The starting design was a 125-residue nanobody, modelled against a bacterial DUF2249 domain-containing protein with CDR1 and CDR2 resting on the target's helices and CDR3 reaching across to a strand.

Target sequence: MNFQKPTGAIYDVRRLPSERKQSAVLSMFDGLRPSQTFTVVLDFDPDKLKRQFEAFFAGEHIWVCLKPGPPEWLIEIARPQSAR

Starting nanobody: EVQLLESGGGEVQPGGSLRLSCAASGFTSGVGFMSWYRQAPGKQREWVSTITRRGRTSYAESVKGRFTISRDNAKNTLYLQMSSLRAEDTAVYYCAKFYPDIDGDSGWGTIKDYWGQGTLVTVKP

Modelled complex:
């Protein structure tokens, strides 16, 4: 049985005002501890958000698209264990 | 109890400067990732600037080069230094923090918004 579940908490940002959606996701990642992960449900093309992750958190994050949209995307975002 | 309190707003002439403050309390992990937003009369609230836990900053295009976000972790205080102010900067300014919360055994979480009451900045025409 190869059932894929998100490995951390799932957060739905679709109900937030659009100007707050990206900041909410970035803030959630900023507060993650090493080896922690979460998944977000988005109702917008995540391309700009992914670029912001590269600008703010290059080398500090893992981004996995679990379900491409439209109409909704599921993105798993993780902070890897700190390198030795 | 989580609290965000803005101050430093007021009236200023075009080209003037103001420094806004946001005192934060009740957060177990300190100030961390914080943002400034603003809302002009009749408009939607818009993002202005963000600072990350590690000190990286970003700005809306309309304020780049004029506004500087900063933070004093010892005082749990966020700042927005505004300069070269223009009439279109007139707005109520809010500091904000988003805090994720998880709901029991389901693995589904919610996102809590924490906002101050705002501080009014008026740039005279």
């Amino acid at each position: 049985m190869n059932f894929q579940k998100p490995t951390g908490a799932i957060y739905d940002v679709r109900r937030l005002p659009s100007e707050r959606k990206q900041s909410a996701v970035l803030s959630m990642f900023d507060g993650l501890r090493p080896s922690q992960t979460f998944t977000v449900v988005l109702d917008f093309d995540p391309d700009k958000l992914k670029r912001q992750f590269e600008a703010f958190f290059a080398g500090e994050h893992i981004w996995v698209c679990l379900k491409p949209g439209p109409p909704e995307w599921l993105i798993e975002i993780a902070r890897p264990q700190s390198a030795r | 109890e989580v609290q965000l309190l803005e101050s430093g707003g007021g009236e200023v002439q075009p080209g003037g400067s103001l420094r806004l403050s946001c005192a934060a309390s009740g957060f177990t992990s300190g100030v961390g990732f914080m943002s400034w937003y603003r809302q002009a009369p009749g408009k939607q609230r818009e993002w202005v600037s963000t600072i990350t836990r590690r000190g990286r900053t970003s700005y809306a295009e309309s304020v780049k080069g004029r506004f500087t976000i900063s933070r004093d972790n010892a005082k749990n205080t966020l700042y927005l230094q505004m300069s070269s102010l223009r009439a279109e900067d007139t707005a109520v300014y809010y500091c904000a923090k988003f805090y994720p919360d998880i709901d029991g055994d389901s693995g589904w979480g919610t996102i809590k918004d924490y906002w101050g009451q705002g501080t009014l900045v008026t740039v005279k025409p």

Residues are numbered sequentially along each chain, not by an antibody scheme. Binder Phe33 lay against target Leu26, Ser27 and Asp30, while CDR2 gathered around target Phe56. In CDR3, Gly107 and Gly109 formed backbone hydrogen bonds with target Ile10. All structures and binding effects described here were computed, and none was measured.

The first step placed Phe33Lys, Thr52Val and Ile111Trp in the nanobody, giving what was predicted to be a poorer binder than the starting baseline. Phe33 had rested on a target helix, Thr52 on target Phe56 and Phe57, and Ile111 on target Tyr11, Val13 and Met28. The variant could not be placed reliably. A buried charge or an oversized ring may have interfered, but neither was tested alone.

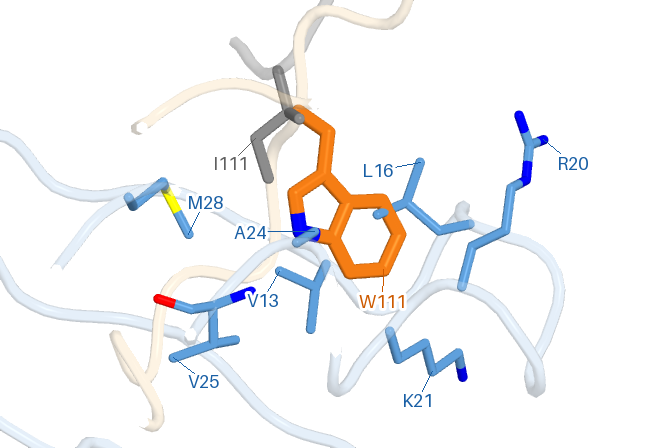
Ile111Trp overlaid on the earlier pose near target Val13, Leu16 and Met28, with the old side chain gray, the new one orange and target residues blue. Throughout, dashed lines are the polar contacts of just the one model drawn; the text counts only contacts that most of the models share.

It was through Phe98Val that the binder was next modified, and its predicted affinity rose. In CDR3, the phenylalanine had spread over target Arg20, Ser23, Ala24 and Ser27; valine kept only the Ala24 contact and the backbone hydrogen bond to Ser27. However, framework Tyr37 gained hydrogen bonds to target Glu19 and Arg20, and binder Trp108 reached target Asp12. The smaller side chain perhaps let its neighbours settle closer. This variant became the baseline.

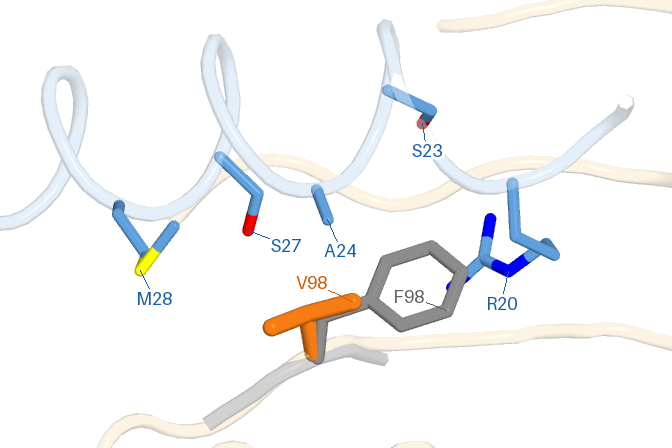
Phe98Val beside target Arg20, Ser23, Ala24 and Ser27.

The binding prediction for Ser58Glu, Pro100Val and Ile102Tyr together was a gain. Glu58 in CDR2 still lay against target Phe56, and Val100 in CDR3 still covered target Tyr11 and Met28. Binder Tyr102 kept target Ala9 but gave up Tyr11, while binder Val98 gained packing against target Ser27. These modest changes did not single out a cause, and all three mutations were carried forward.

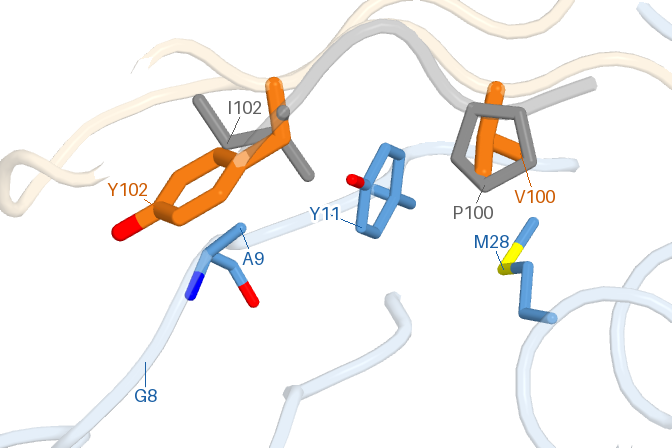
Pro100Val and Ile102Tyr with target Ala9, Tyr11 and Met28.

The Trp108Leu variant was predicted to bind less avidly than the baseline. The CDR3 tryptophan had spanned Ile10, Asp12 and Val41 on the target's strands, whereas leucine only grazed Ile10. Hydrophobicity alone seemed insufficient without a broad, flat ring.

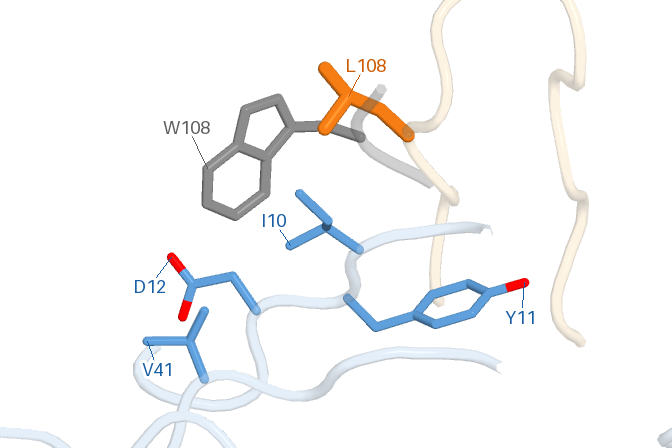
Trp108Leu against target Ile10, Asp12 and Val41.

As for the Phe33Val variant, it was predicted to bind far worse. Valine still met target Leu26, Ser27 and Asp30 and added a backbone hydrogen bond to Ser27, although binder Thr50 lost contact with target Phe56. The contacts hardly explained so large a loss; possibly valine touched the same residues while filling much less space.

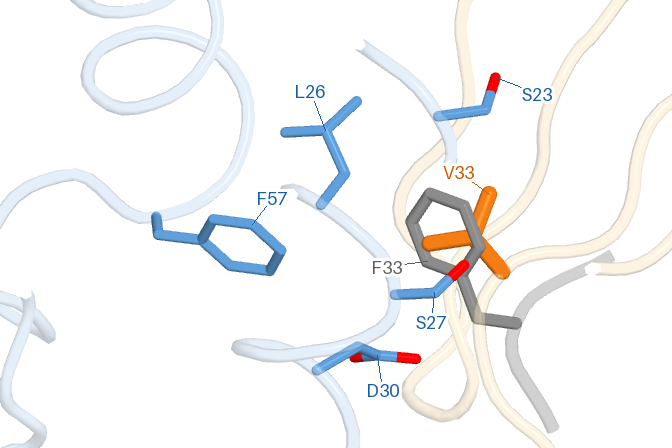
Phe33Val beside target Leu26, Ser27 and Asp30.

Gly109Pro in CDR3 was expected to give a much poorer binder than the baseline. Proline, which has no amide hydrogen to donate, exchanged the backbone hydrogen bond with target Ile10 for packing against Tyr11. Binder Gly107 also lost its bond to Ile10, and binder Tyr102 and Trp108 parted from target Ala9 and Val41, respectively. The loop's pairing with the strand appeared to have come undone.

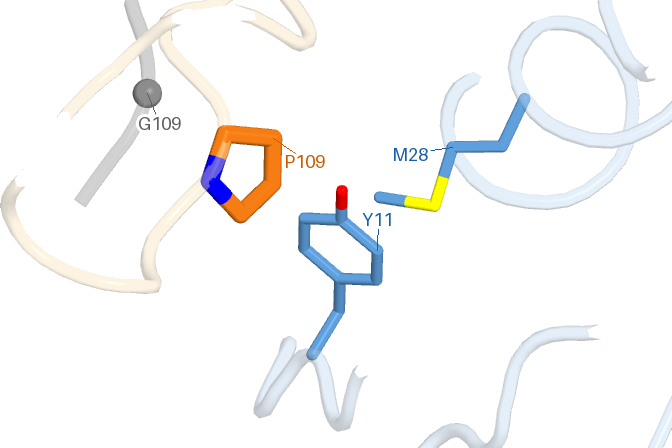
Gly109Pro near target Tyr11 and Met28, with the old binder overlaid on the new pose.

The binder was then modified through Phe33Pro, and its computed affinity fell sharply. The ring had covered target Leu26, Ser27 and Asp30, but no dependable pose emerged for its replacement. Proline removed aromatic bulk, as valine had, and may also have distorted CDR1.

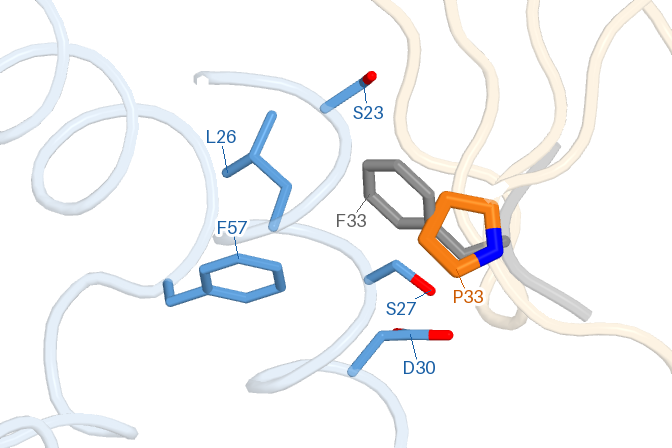
Phe33Pro with target Leu26, Ser27 and Asp30.

The prediction for Arg56Asp, Gly109Leu and Asp113Glu was a large loss of binding. In the baseline, Arg56 had engaged target Ala55 and Phe56, Gly109 had paired with target Ile10, and Asp113 had formed a salt bridge with target Arg20. With three sites altered and the variant's placement uncertain, no one mutation could be blamed.

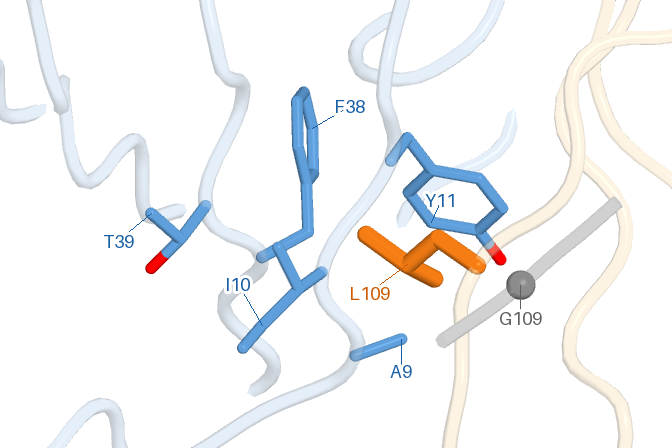
Gly109Leu overlaid on the earlier pose near target Ala9, Ile10 and Tyr11.

The variant carrying Phe33Tyr, Glu58Ile and Ala96Gln was predicted to bind far less avidly than the baseline. The original side chains had lain against the target's Leu26–Asp30 stretch, against its Phe56 and just within reach of its Arg20, respectively. The new contacts could not be established, though an added hydroxyl at position 33 or added bulk at 96 might have caused crowding.

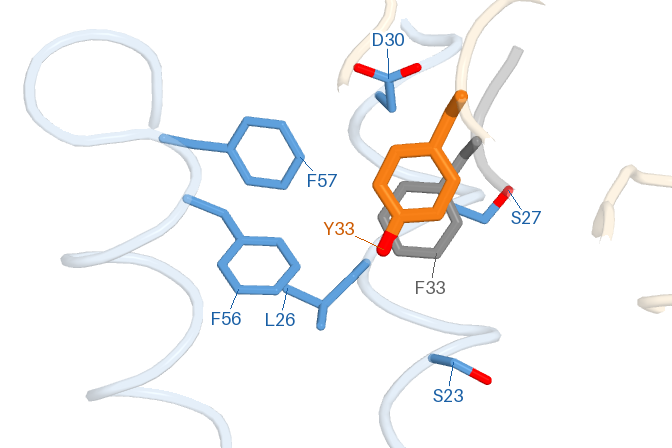
Phe33Tyr among target Leu26, Ser27, Asp30 and Phe57.

In the case of Thr50Val, Tyr102Val and Gly109Met, binding was expected to be much worse. The replaced residues had contacted target Phe56, Ala9 and Ile10, respectively, and the variant found no convincing orientation. Three replacements of Gly109 had now accompanied large losses, suggesting little room for a side chain, although only proline was tested alone.

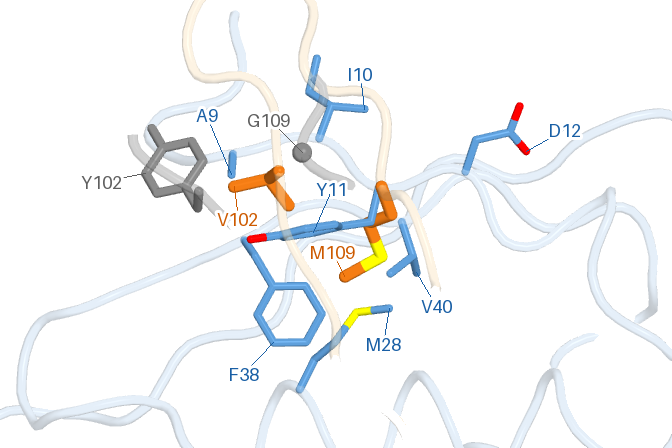
Gly109Met and Tyr102Val overlaid on the earlier pose near target Ala9, Ile10 and Tyr11.

Ala96Val, at the base of CDR3, was predicted to make a far poorer binder than the baseline. Alanine had only brushed target Arg20, and the variant yielded no trustworthy pose, so the contacts explained little. A need for a small residue to preserve the loop's shape would fit both this step and the one containing glutamine.

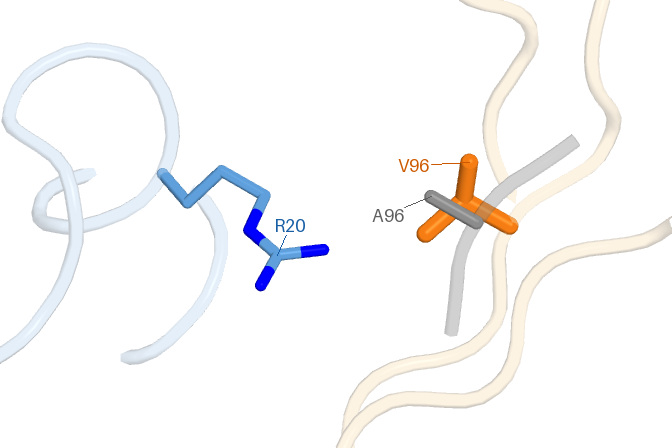
Ala96Val near target Arg20.

When the binder was modified through Arg54Ser, its predicted affinity fell. This CDR2 arginine had formed a salt bridge with target Glu60 while lying near the like-charged target Arg79; serine made no lasting contact. The attraction was apparently worth more than relief from the repulsion.

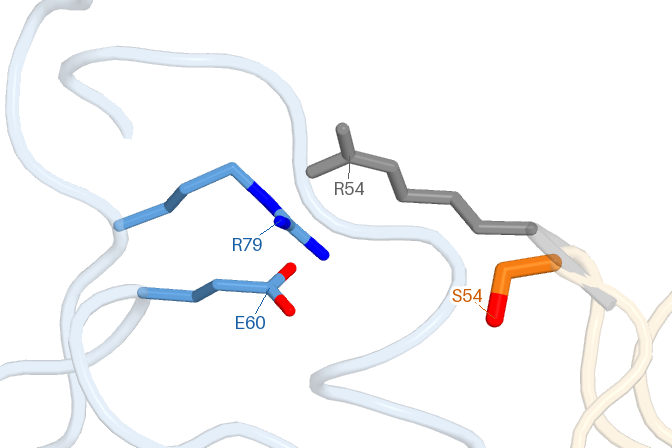
Arg54Ser with target Glu60 and Arg79.

The computed verdict on Ile111Met was a loss of binding. In CDR3, methionine retained target Tyr11, Val13, Leu16 and Met28 and also reached Ala24, while binder Val98 lost its packing against target Ser27. The wider reach did not help, perhaps because the stiffer, branched isoleucine fitted this hydrophobic patch at less cost in flexibility.

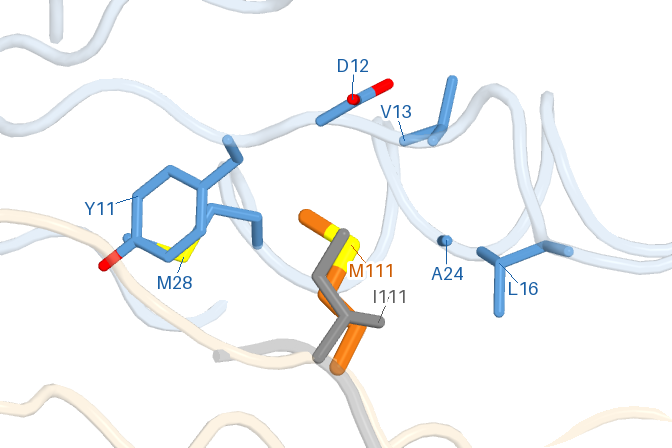
Ile111Met among target Tyr11, Val13, Leu16, Ala24 and Met28.

The Arg56Lys variant was expected to bind about as well as the baseline. Lysine preserved both the hydrogen bond to the backbone of target Ala55 and the packing against Phe56, suggesting that either long, positive side chain could serve in this part of CDR2. Arginine was retained.

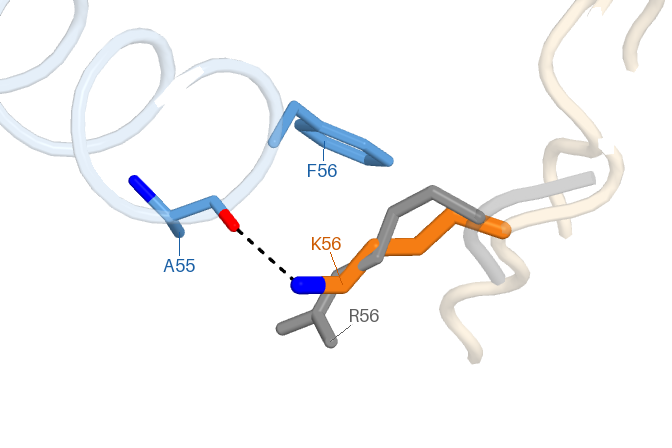
Arg56Lys beside target Ala55 and Phe56.

As for Val31Gly in CDR1, this variant was predicted to bind better. Valine had made no stable contact, and glycine only skimmed the target's Ser27, Met28 and Gly31. The pose shifted, however, and the backbones of binder Gly32 and Phe33 gained hydrogen bonds to target Ser27, while framework Tyr37 lost its hold on target Glu19 and Arg20. Removing the side chain plausibly let the loop approach the helix. The mutation joined the baseline.

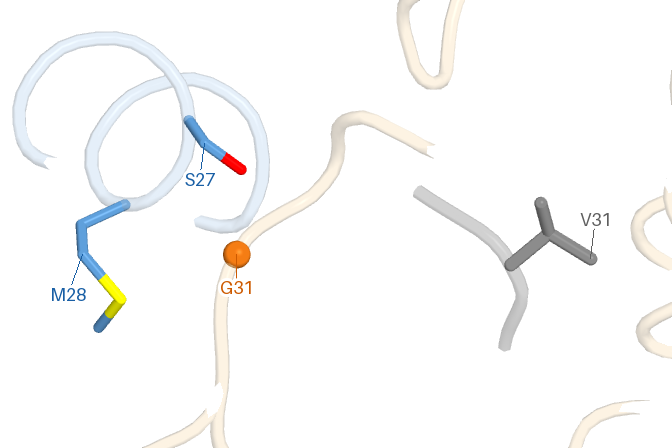
Val31Gly near target Ser27 and Met28, with the old binder overlaid on the new pose.

Trp108Tyr gave a binder predicted to be on par with the baseline. Tyrosine covered target Ile10 and Val41 as tryptophan did, which, set beside the leucine result, pointed to a preference for an aromatic ring. Tryptophan was kept.

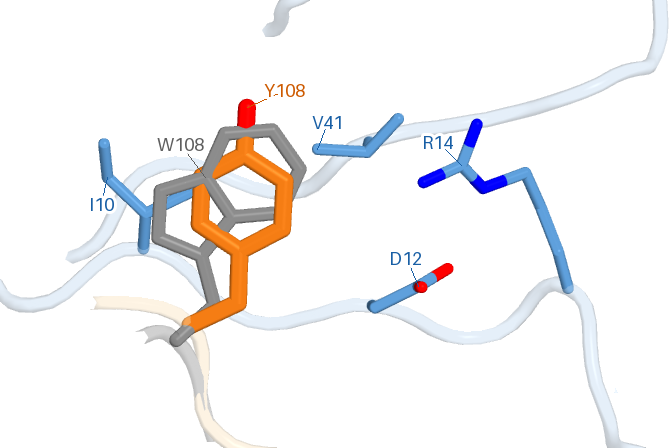
Trp108Tyr against target Ile10 and Val41.

The binder was next altered through Gly31Ser, and its modelled affinity fell. Where glycine had made only glancing contact, serine hydrogen-bonded to target Ser27 and Asp30. Yet the pose moved, and binder Gly32 and Phe33 traded their backbone bonds to Ser27 for bonds to Asp30. Like valine, serine seemed to prevent the seating that glycine allowed.

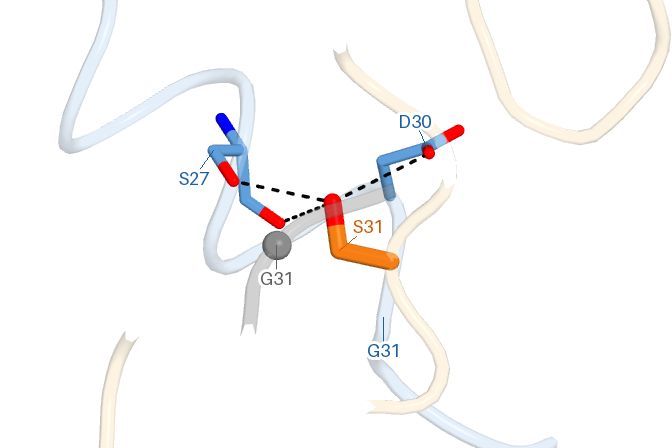
Binder Gly31Ser near target Ser27 and Asp30, with the old binder overlaid on the new pose.

The binding prediction for Gly30Ala, Gly31Arg and Ile111Val in the nanobody was a large loss. Both glycines had lightly touched the helix around target Met28, while Ile111 had filled its hydrophobic patch and bonded to the backbone of target Asp12. No reliable pose was obtained. Crowding in CDR1 would agree with earlier steps, but the effects could not be separated.

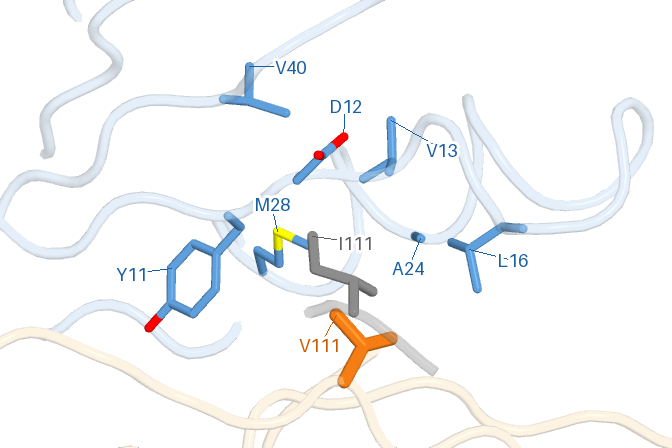
Ile111Val among target Tyr11, Val13, Leu16 and Met28.

For the variant with Arg53Ser, Tyr102Asp and Thr110Ser, binding was expected to be much weaker. In CDR2, Ser53 still bonded to target Asp30 but lacked arginine's contacts with target Gly31 and Leu32. In CDR3, position 102 moved from the edge of target Tyr11 to Pro6, and position 110 gave up target Arg15. The pose shifted and binder Gly32 lost its bonds to target Ser27, though which mutation was responsible remained unclear.

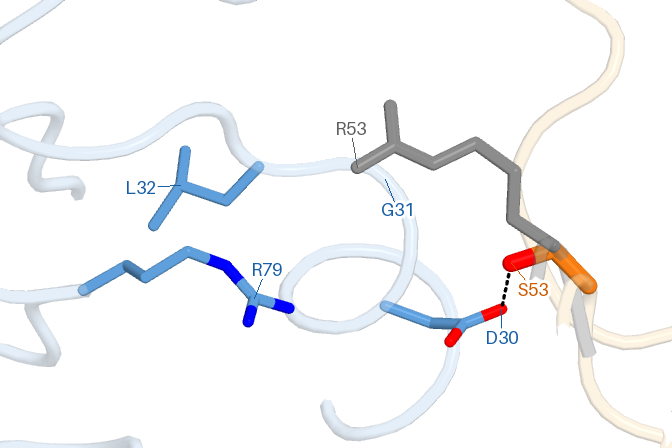
Arg53Ser with target Asp30, Gly31, Leu32 and Arg79.

The best design overall carried Val31Gly, Ser58Glu, Phe98Val, Pro100Val and Ile102Tyr. It was predicted to bind far better than the starting nanobody, through a confidently modelled interface.

Final nanobody: EVQLLESGGGEVQPGGSLRLSCAASGFTSGGGFMSWYRQAPGKQREWVSTITRRGRTEYAESVKGRFTISRDNAKNTLYLQMSSLRAEDTAVYYCAKVYVDYDGDSGWGTIKDYWGQGTLVTVKP

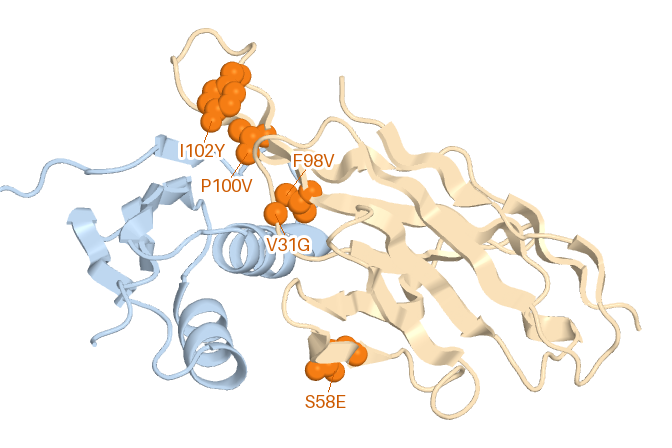
The final complex, with the target pale blue, the binder pale orange and side chains that differ from the start as orange spheres.

Taken together, the predictions favored a binder that brought its backbone close to the target in two places. At the helix bearing target Ser27, they favored glycine at binder position 31, phenylalanine at 33 and the compact valine over phenylalanine at 98. Along the strand from target Ile10 to Asp12, they favored glycine at binder position 109, flanked by an aromatic ring at 108 and isoleucine at 111, with Val100 also covering target Tyr11 and Met28.

Around these sites, the predictions favored binder Arg54 opposite target Glu60 and accepted arginine or lysine at 56. Binder Arg53 bonded to the target backbone and Asp113 paired with target Arg20, although neither was varied alone. The predictions argued against side chains in place of the binder's glycines at 31 and 109, more bulk at 96, and loss of the rings at 33 and 108. Added contacts did not by themselves mean stronger predicted binding.